Nanobody substitutions against a lipocalin-like protein from Simonsiella muelleri

Target, a lipocalin-like domain-containing protein: MVKNFTLLTLFSVLLTACGTPSTSSSNTPKNTRLTESHFLGKWLITEGSTPACQEITTFLPNRTWIISSNKSRTAGIWSFNDKTQKLTMQFTSSNLQANCEGDKLDANDFNQIKGIDAVHAVRVTPQGLFVETLDANGKPNNDSYHLQKLP

Starting nanobody (VHH): QVQLQESGGGLVQAGDSLRLSCAASGRTSRLKTLGWFRQAPGKEREFVAGIVWRINFTHYADFVKGRFTISRDNVKNTVYLQMNSLKPEDTAVYYCAAARRITVTFIEEKLDYWGQGTQVTVSS

In silico complex, binder last:
Amino acid sequence: MVKNFTLLTLFSVLLTACGTPSTSSSNTPKNTRLTESHFLGKWLITEGSTPACQEITTFLPNRTWIISSNKSRTAGIWSFNDKTQKLTMQFTSSNLQANCEGDKLDANDFNQIKGIDAVHAVRVTPQGLFVETLDANGKPNNDSYHLQKLP
Amino acid sequence: QVQLQESGGGLVQAGDSLRLSCAASGRTSRLKTLGWFRQAPGKEREFVAGIVWRINFTHYADFVKGRFTISRDNVKNTVYLQMNSLKPEDTAVYYCAAARRITVTFIEEKLDYWGQGTQVTVSS
Repeated sequence: MVKNFTLLTLFSVLLTACGTPSTSSSNTPKNTRLTESHFLGKWLITEGSTPACQEITTFLPNRTWIISSNKSRTAGIWSFNDKTQKLTMQFTSSNLQANCEGDKLDANDFNQIKGIDAVHAVRVTPQGLFVETLDANGKPNNDSYHLQKLP
Repeated sequence: QVQLQESGGGLVQAGDSLRLSCAASGRTSRLKTLGWFRQAPGKEREFVAGIVWRINFTHYADFVKGRFTISRDNVKNTVYLQMNSLKPEDTAVYYCAAARRITVTFIEEKLDYWGQGTQVTVSS
């Protein structure tokens, strides 16, 4: 099991293009532009997932998203704003069943988080996406995770 | 298993600031909730501040709003409590606690893991 490490290596590789730039244009594309369709499908949340116990997020075209693990299904709505490049997700329902490690949402806790918008910045990585939750001022709050696309 | 270790306590004067750290080790990637609690001598342990992953949720006890800020460092697997404008009544042992579940009520029975505590003493 790879122990939960954020993948960092990254992407300064673009700057190693074999040409030797005199002043490289650093018009490097910090802006890999995402569109709504890029999110569609199933994604493994890699932090904490093992082959025996996976946490999967699914984005559907009808703006529904679902986190699933074993019998647990918690669903919500999502949107992606192409201009701001922000992903918004909120919970709307849950079957309150245990995930593969026996953890359950309590109904009282779920009722208190239902409908809260969580806003995220997203960027592309070689393995998929890196997602960072944003605070009310739009700054990353150090709550982040990786998504790896599943077939 | 998860182990939590608090640090950063000490003796300070009223009006000073102090930052507590809670370092988490072990199987930390499934943690969804982390909170700070405190216990003064002869009193029951009480909630101070909490943070829930993935939904950007923070909550503060009424007595500490505006003075304390909870934050997280994913690289170090550490959660902080920044305590400003400390008062003698903030003197207590401060505990870090965590759960694999999402909880926004921060009831002690829902927290799976507890640290050993760090003493904060605020003198007048």

Residues are numbered sequentially along each chain, not by an antibody scheme. The site on the target combines acidic residues (E55, E101, D103, D106, D109, D143) with nonpolar ones (F91, L105, I113). The nanobody's CDR1 lies near target G48, E55 and E101, CDR2 near F91 and N141 to Y145, and CDR3 along D103 to I113.

None of these nanobodies was made or assayed, so all structures and binding effects are computed. Each design is compared with the template, the best sequence up to that point, which is initially the starting nanobody.

The first design carries T105I in CDR3, where the threonine hydrogen-bonds to target D109 through both side chain and backbone. It underperforms in silico. Isoleucine keeps the backbone bond and touches target N108, but the nanobody shifts. Losing the hydroxyl that pairs with the aspartate is the likely cost.

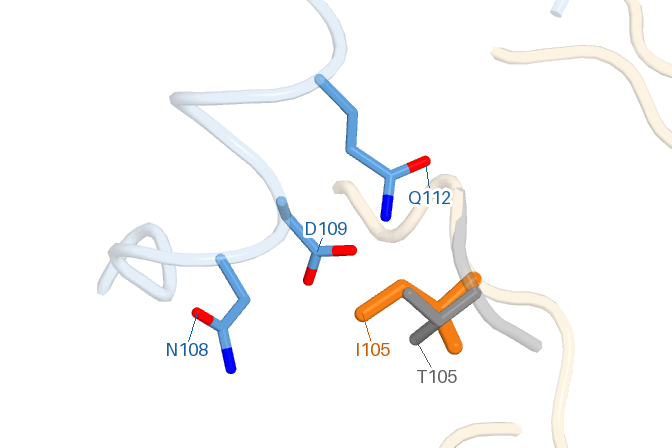
T105I beside target N108, D109 and Q112, with the old side chain gray, the new one orange and target residues blue. Each close-up shows one of several predicted models, with close polar atoms joined by dashes; the discussion ignores those that don't recur across predictions.

R101V replaces a CDR3 arginine that only grazes target K104. This design is superior by the score and becomes the template. Valine rests against target D103, while nanobody R27 gains a salt bridge to target E101, and nanobody I102 and K110 add contacts with target I113 and D106. Removing a long, positive side chain from beside a lysine probably lets the loop settle.

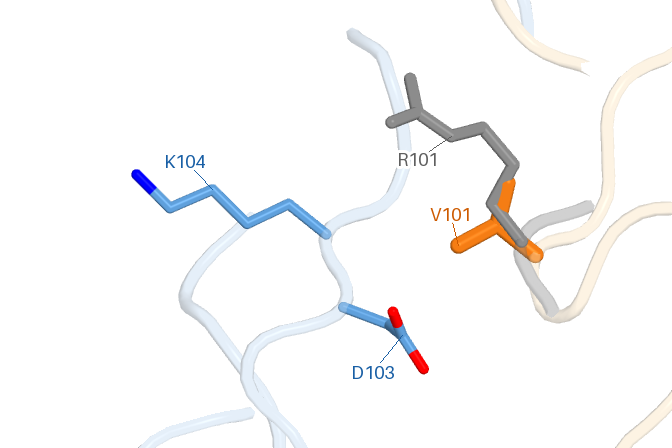
R101V with target D103 and K104.

Next door, R100Y removes an arginine that lies against target D103 and forms a salt bridge with it. The calculation strongly disfavors the change. Tyrosine hardly reaches D103, and the nanobody moves, losing contacts with target G48, I113 and N142. Although nanobody R30 picks up a salt bridge to D103, the original charge pair seems important for positioning the binder.

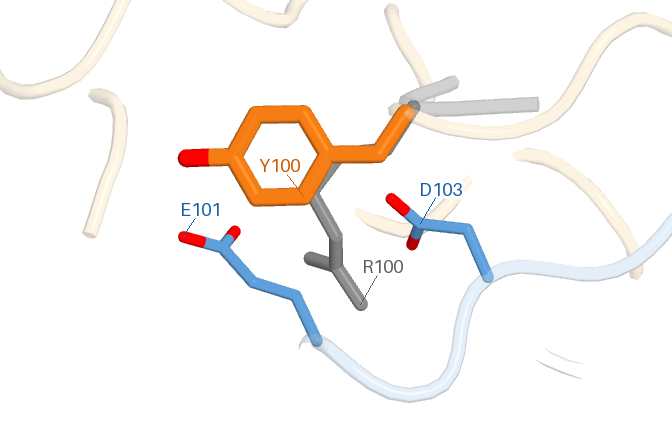
R100Y with target E101 and D103.

R30T and V104F are made together. In CDR1, R30 hydrogen-bonds to the target's G48 backbone and pairs with E101; in CDR3, V104 contacts target Q112 and I113 and bonds to D109 through its backbone. The design is expected to be a much weaker binder. No reliable binding arrangement emerges, so its contacts cannot be read. Phenylalanine may be too bulky against the target's helix, but the two effects are not separated.

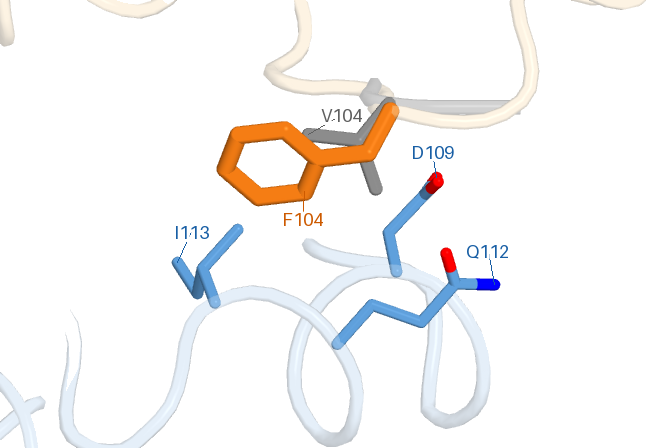
V104F, laid onto the template's pose, with target D109, Q112 and I113.

Another pair, R30A and W53R, replaces the same arginine and the CDR2 tryptophan that rests on target D143. The score is essentially unchanged, and the template stays. Alanine merely brushes target G48, whereas R53 forms a salt bridge with D143 and a hydrogen bond to the target's S144 backbone. Gains and losses may cancel, or neither substitution may matter much.

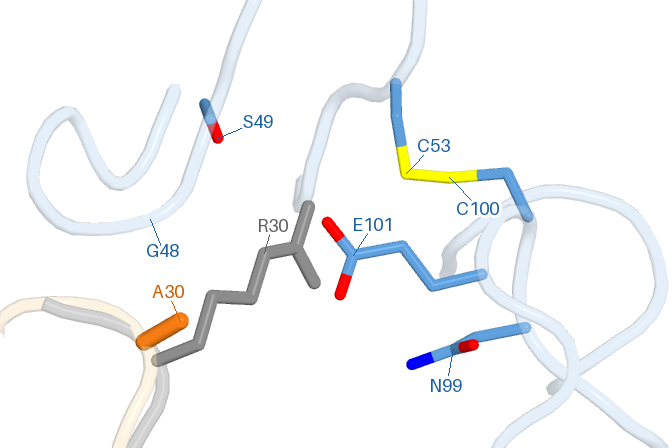
R30A with target G48, S49, C53 and N99 to E101.

N56Q and I102D alter a CDR2 asparagine that hydrogen-bonds to target N141 and the L134 backbone, and a CDR3 isoleucine that contacts target L105 and I113. The design performs on a par with the template in silico and is not adopted. Glutamine keeps the L134 bond and touches D135, while aspartate retains only I113. The nanobody shifts, and new contacts, including a salt bridge from its K32 to target D143, may offset those lost.

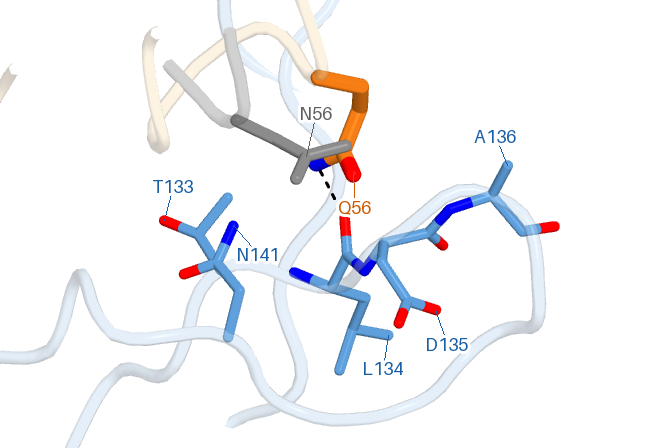
N56Q with target T133 to A136 and N141.

R30L, on its own, replaces the arginine that engages target G48 and E101. The calculation shows no real preference, so the template is kept. Leucine lies against E101 with neither the salt bridge nor the hydrogen bond, which suggests that these interactions contribute little on balance.

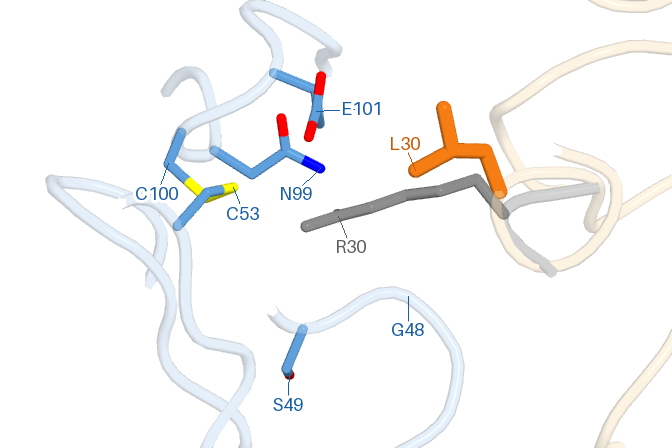
R30L with target G48, S49, C53 and N99 to E101.

N56L and I102L put leucine in place of both the asparagine bonded to target L134 and N141 and the isoleucine touching target L105 and I113. This design is far inferior by the score. L56 contacts D135 and N141 without hydrogen bonds, and L102 reaches only I113. The nanobody moves, and its S29 leaves target E47 and G48. Since I102D also lost L105 without an overall penalty, the missing polar group at 56 is a plausible but unproven cause.

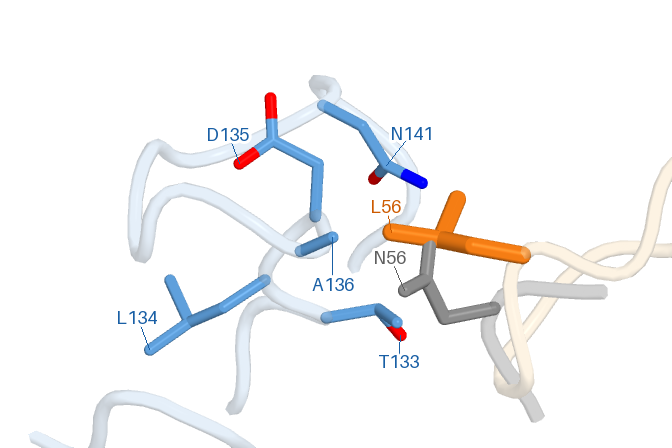
N56L with target T133 to A136 and N141.

N56D changes only the asparagine, with its bonds to target L134 and N141. Predicted binding is about the same, and the template stands. Aspartate keeps the N141 bond and touches D135, while nanobody R54 trades its salt bridge with target E55 for one with D143. A similarly shaped polar residue apparently serves here, even without the L134 bond.

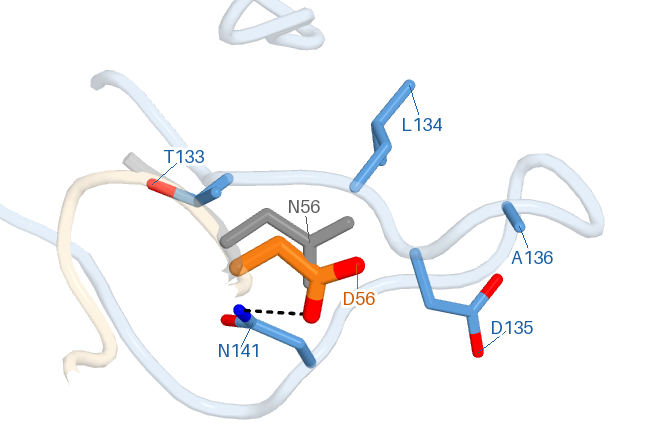
N56D with target T133 to A136 and N141.

I55P and I102V replace two isoleucines, the first touching target F91 and I113, the second target L105 and I113. The design underperforms by a wide margin in silico. Both new residues keep those partners, but the nanobody shifts, and its R54 and N56 lose hydrogen bonds to target D143 and L134. Proline may distort CDR2 between these neighbors, although the smaller valine could also contribute.

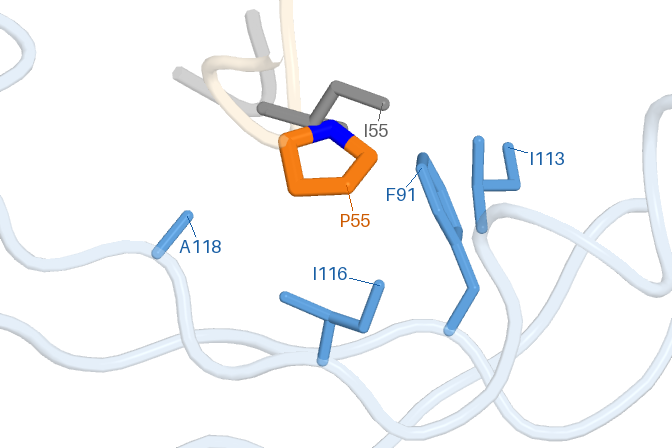
I55P with target F91, I113, I116 and A118.

R100H and V101Q change both CDR3 residues that contact target D103, the arginine also forming a salt bridge. The pair is heavily disfavored by the calculation. Histidine touches D103 without the salt bridge, glutamine only skims target K104 and D106, and the nanobody is displaced. This agrees with R100Y in pointing to the charge pair, though glutamine may share the blame.

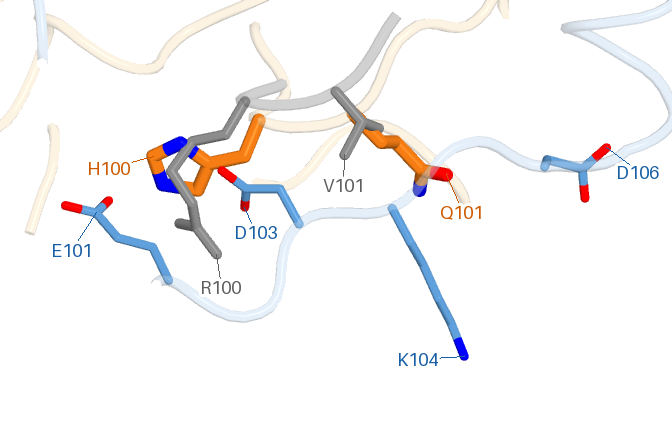
R100H and V101Q with target E101, D103, K104 and D106.

K32Y replaces a CDR1 lysine that, in the current template, makes only marginal contact with target E55. The design is expected to be a weaker binder. Tyrosine hydrogen-bonds to E55, but nanobody R30 loses its salt bridge to target E101, and R72 a bond to target N142. A neutral ring may suit this acidic patch less well than a positive side chain.

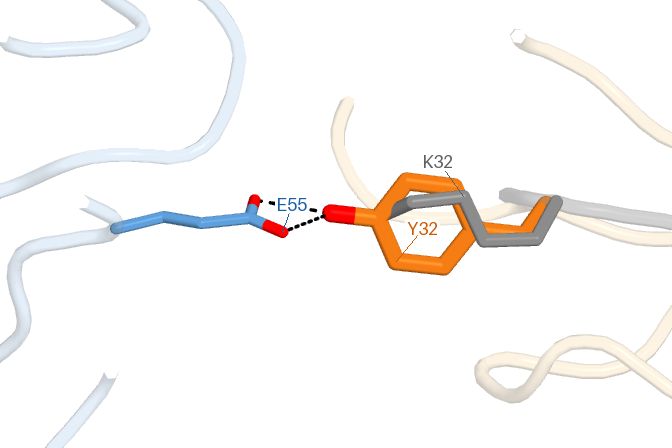
K32Y with target E55.

K32R and W53L combine a different replacement for the lysine near target E55 with one for the tryptophan on target D143. The design outperforms the template in silico and takes its place. R32 forms a salt bridge with E55 and L53 maintains contact with D143, while nanobody R30 and R54 give up salt bridges to target E101 and E55. Arginine's reach and leucine's smaller bulk could each help; neither is tested alone.

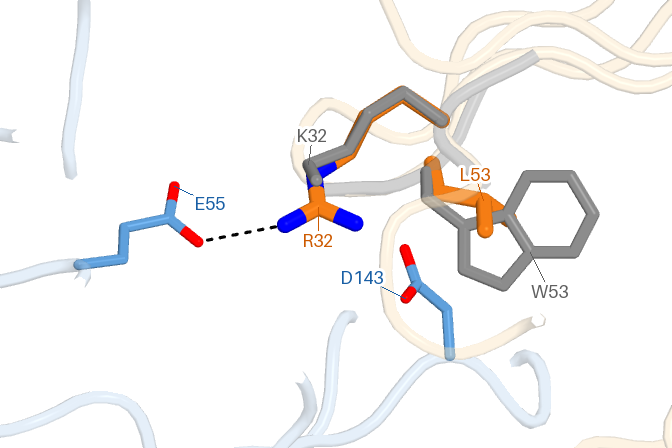
K32R and W53L with target E55 and D143.

V101Y substitutes the valine resting against target D103. It is inferior by the score, even though nanobody R100 gains polar contacts with target E101. Tyrosine leaves D103 and just grazes target K104. Arginine and glutamine also failed to make firm contact from here, so a compact side chain seems to fit best.

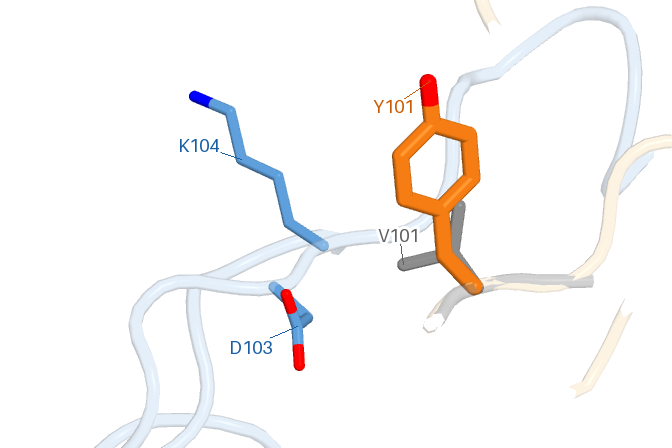
V101Y with target D103 and K104.

T103V replaces a CDR3 threonine that hydrogen-bonds to target D109. The calculation favors this design, which becomes the template. Valine has little contact with D109, while nanobody T105 now also lies against that residue. The contacts do not fully explain the gain; with T105 and K110 of the nanobody already engaging D109, the hydroxyl at 103 may be redundant.

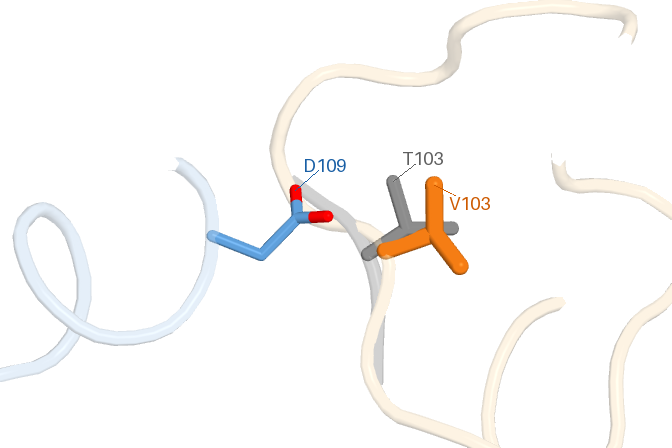
T103V with target D109.

R30N and N56L come next. Here R30 bonds to the target's G48 and C53 backbones and touches E101, while N56 touches target D135 and bonds to N141. The design underperforms in silico. N30 hydrogen-bonds to E101, and L56 contacts target T133, L134, D135 and N141 but makes no hydrogen bond. Both designs containing L56 fall behind, hinting at a preference for polarity, yet each carries a second substitution.

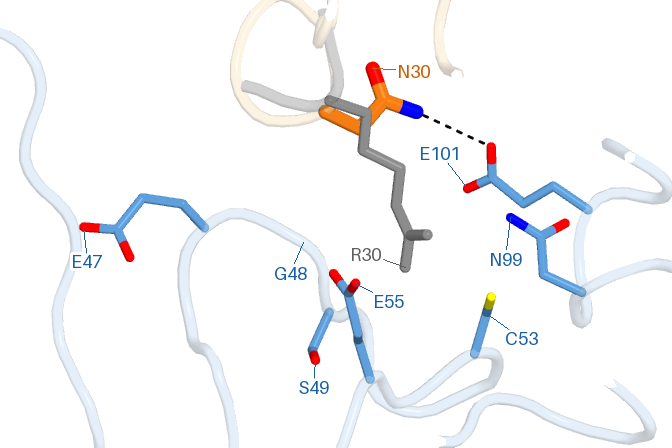
R30N with target E47 to S49, C53, E55, N99 and E101.

L111F changes a CDR3 leucine that has no persistent contact with the target. The score is much the same, and the template is retained. Phenylalanine also stays clear of the target, probably explaining the indifference. Nanobody R54 gains a backbone bond to target H120, while I55 loses touch with target F91.

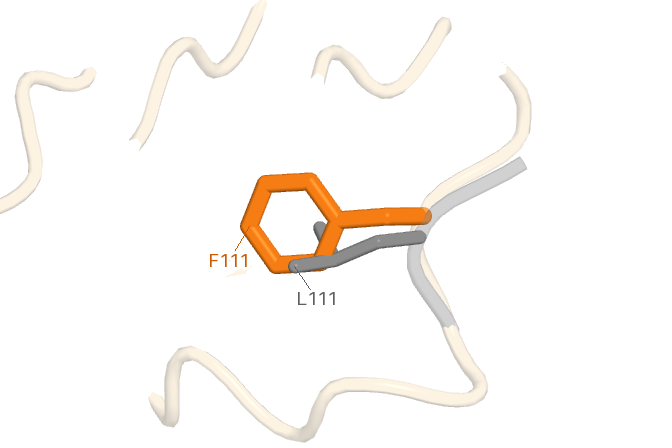
L111F, with no target residue near enough to be drawn.

R54Y replaces a CDR2 arginine that rests on target Y145 and bonds to D143 through its backbone. This design is predicted to bind more weakly. Tyrosine instead contacts target F91, A118 and H120, and nanobody R30 rearranges, exchanging its bonds to target G48 and C53 for a salt bridge with E55. The ring's new contacts apparently do not repay the disruption around it.

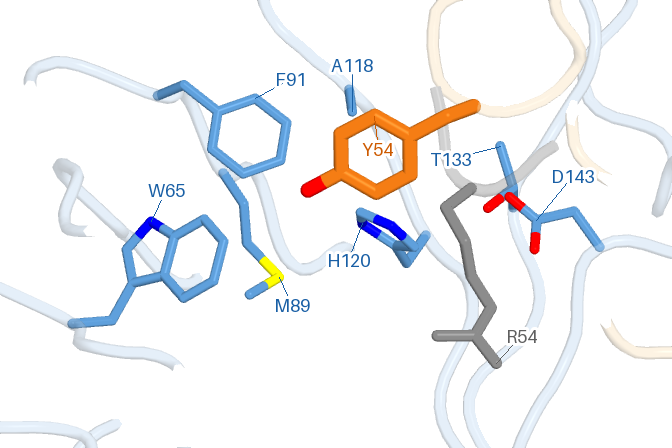
R54Y with target W65, M89, F91, A118, H120, T133 and D143.

The best design overall carries K32R, W53L, R101V and T103V. It is far superior to the starting nanobody by the score, and its interface is predicted with confidence.

Final nanobody: QVQLQESGGGLVQAGDSLRLSCAASGRTSRLRTLGWFRQAPGKEREFVAGIVLRINFTHYADFVKGRFTISRDNVKNTVYLQMNSLKPEDTAVYYCAAARVIVVTFIEEKLDYWGQGTQVTVSS

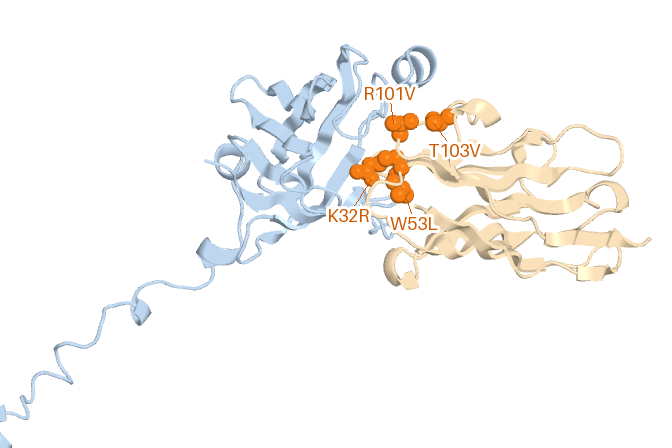
The final complex, with the target pale blue, the nanobody pale orange and side chains that differ from the start as orange spheres.

Against this target, the predictions favor well-placed positive charges and hydrogen bonds among modestly sized nonpolar residues. The clearest preference is for nanobody R100 opposite target D103. Threonine at 105, alongside K110, serves target D109, and arginine is preferred to tyrosine at 54. R32 opposite target E55 and L53 against D143 are favored as a pair. Position 56 accepts polar residues, while position 30 tolerates leucine and 111 tolerates phenylalanine.

Valine is favored at nanobody positions 101 and 103, and I55, I102 and V104 cover the target's nonpolar patch around F91, L105 and I113. The calculations argue against tyrosine at 32, 54, 100 or 101 and isoleucine at 105. Proline at 55, leucine at 56, histidine at 100 and phenylalanine at 104 also warrant caution, although they appear only in paired substitutions.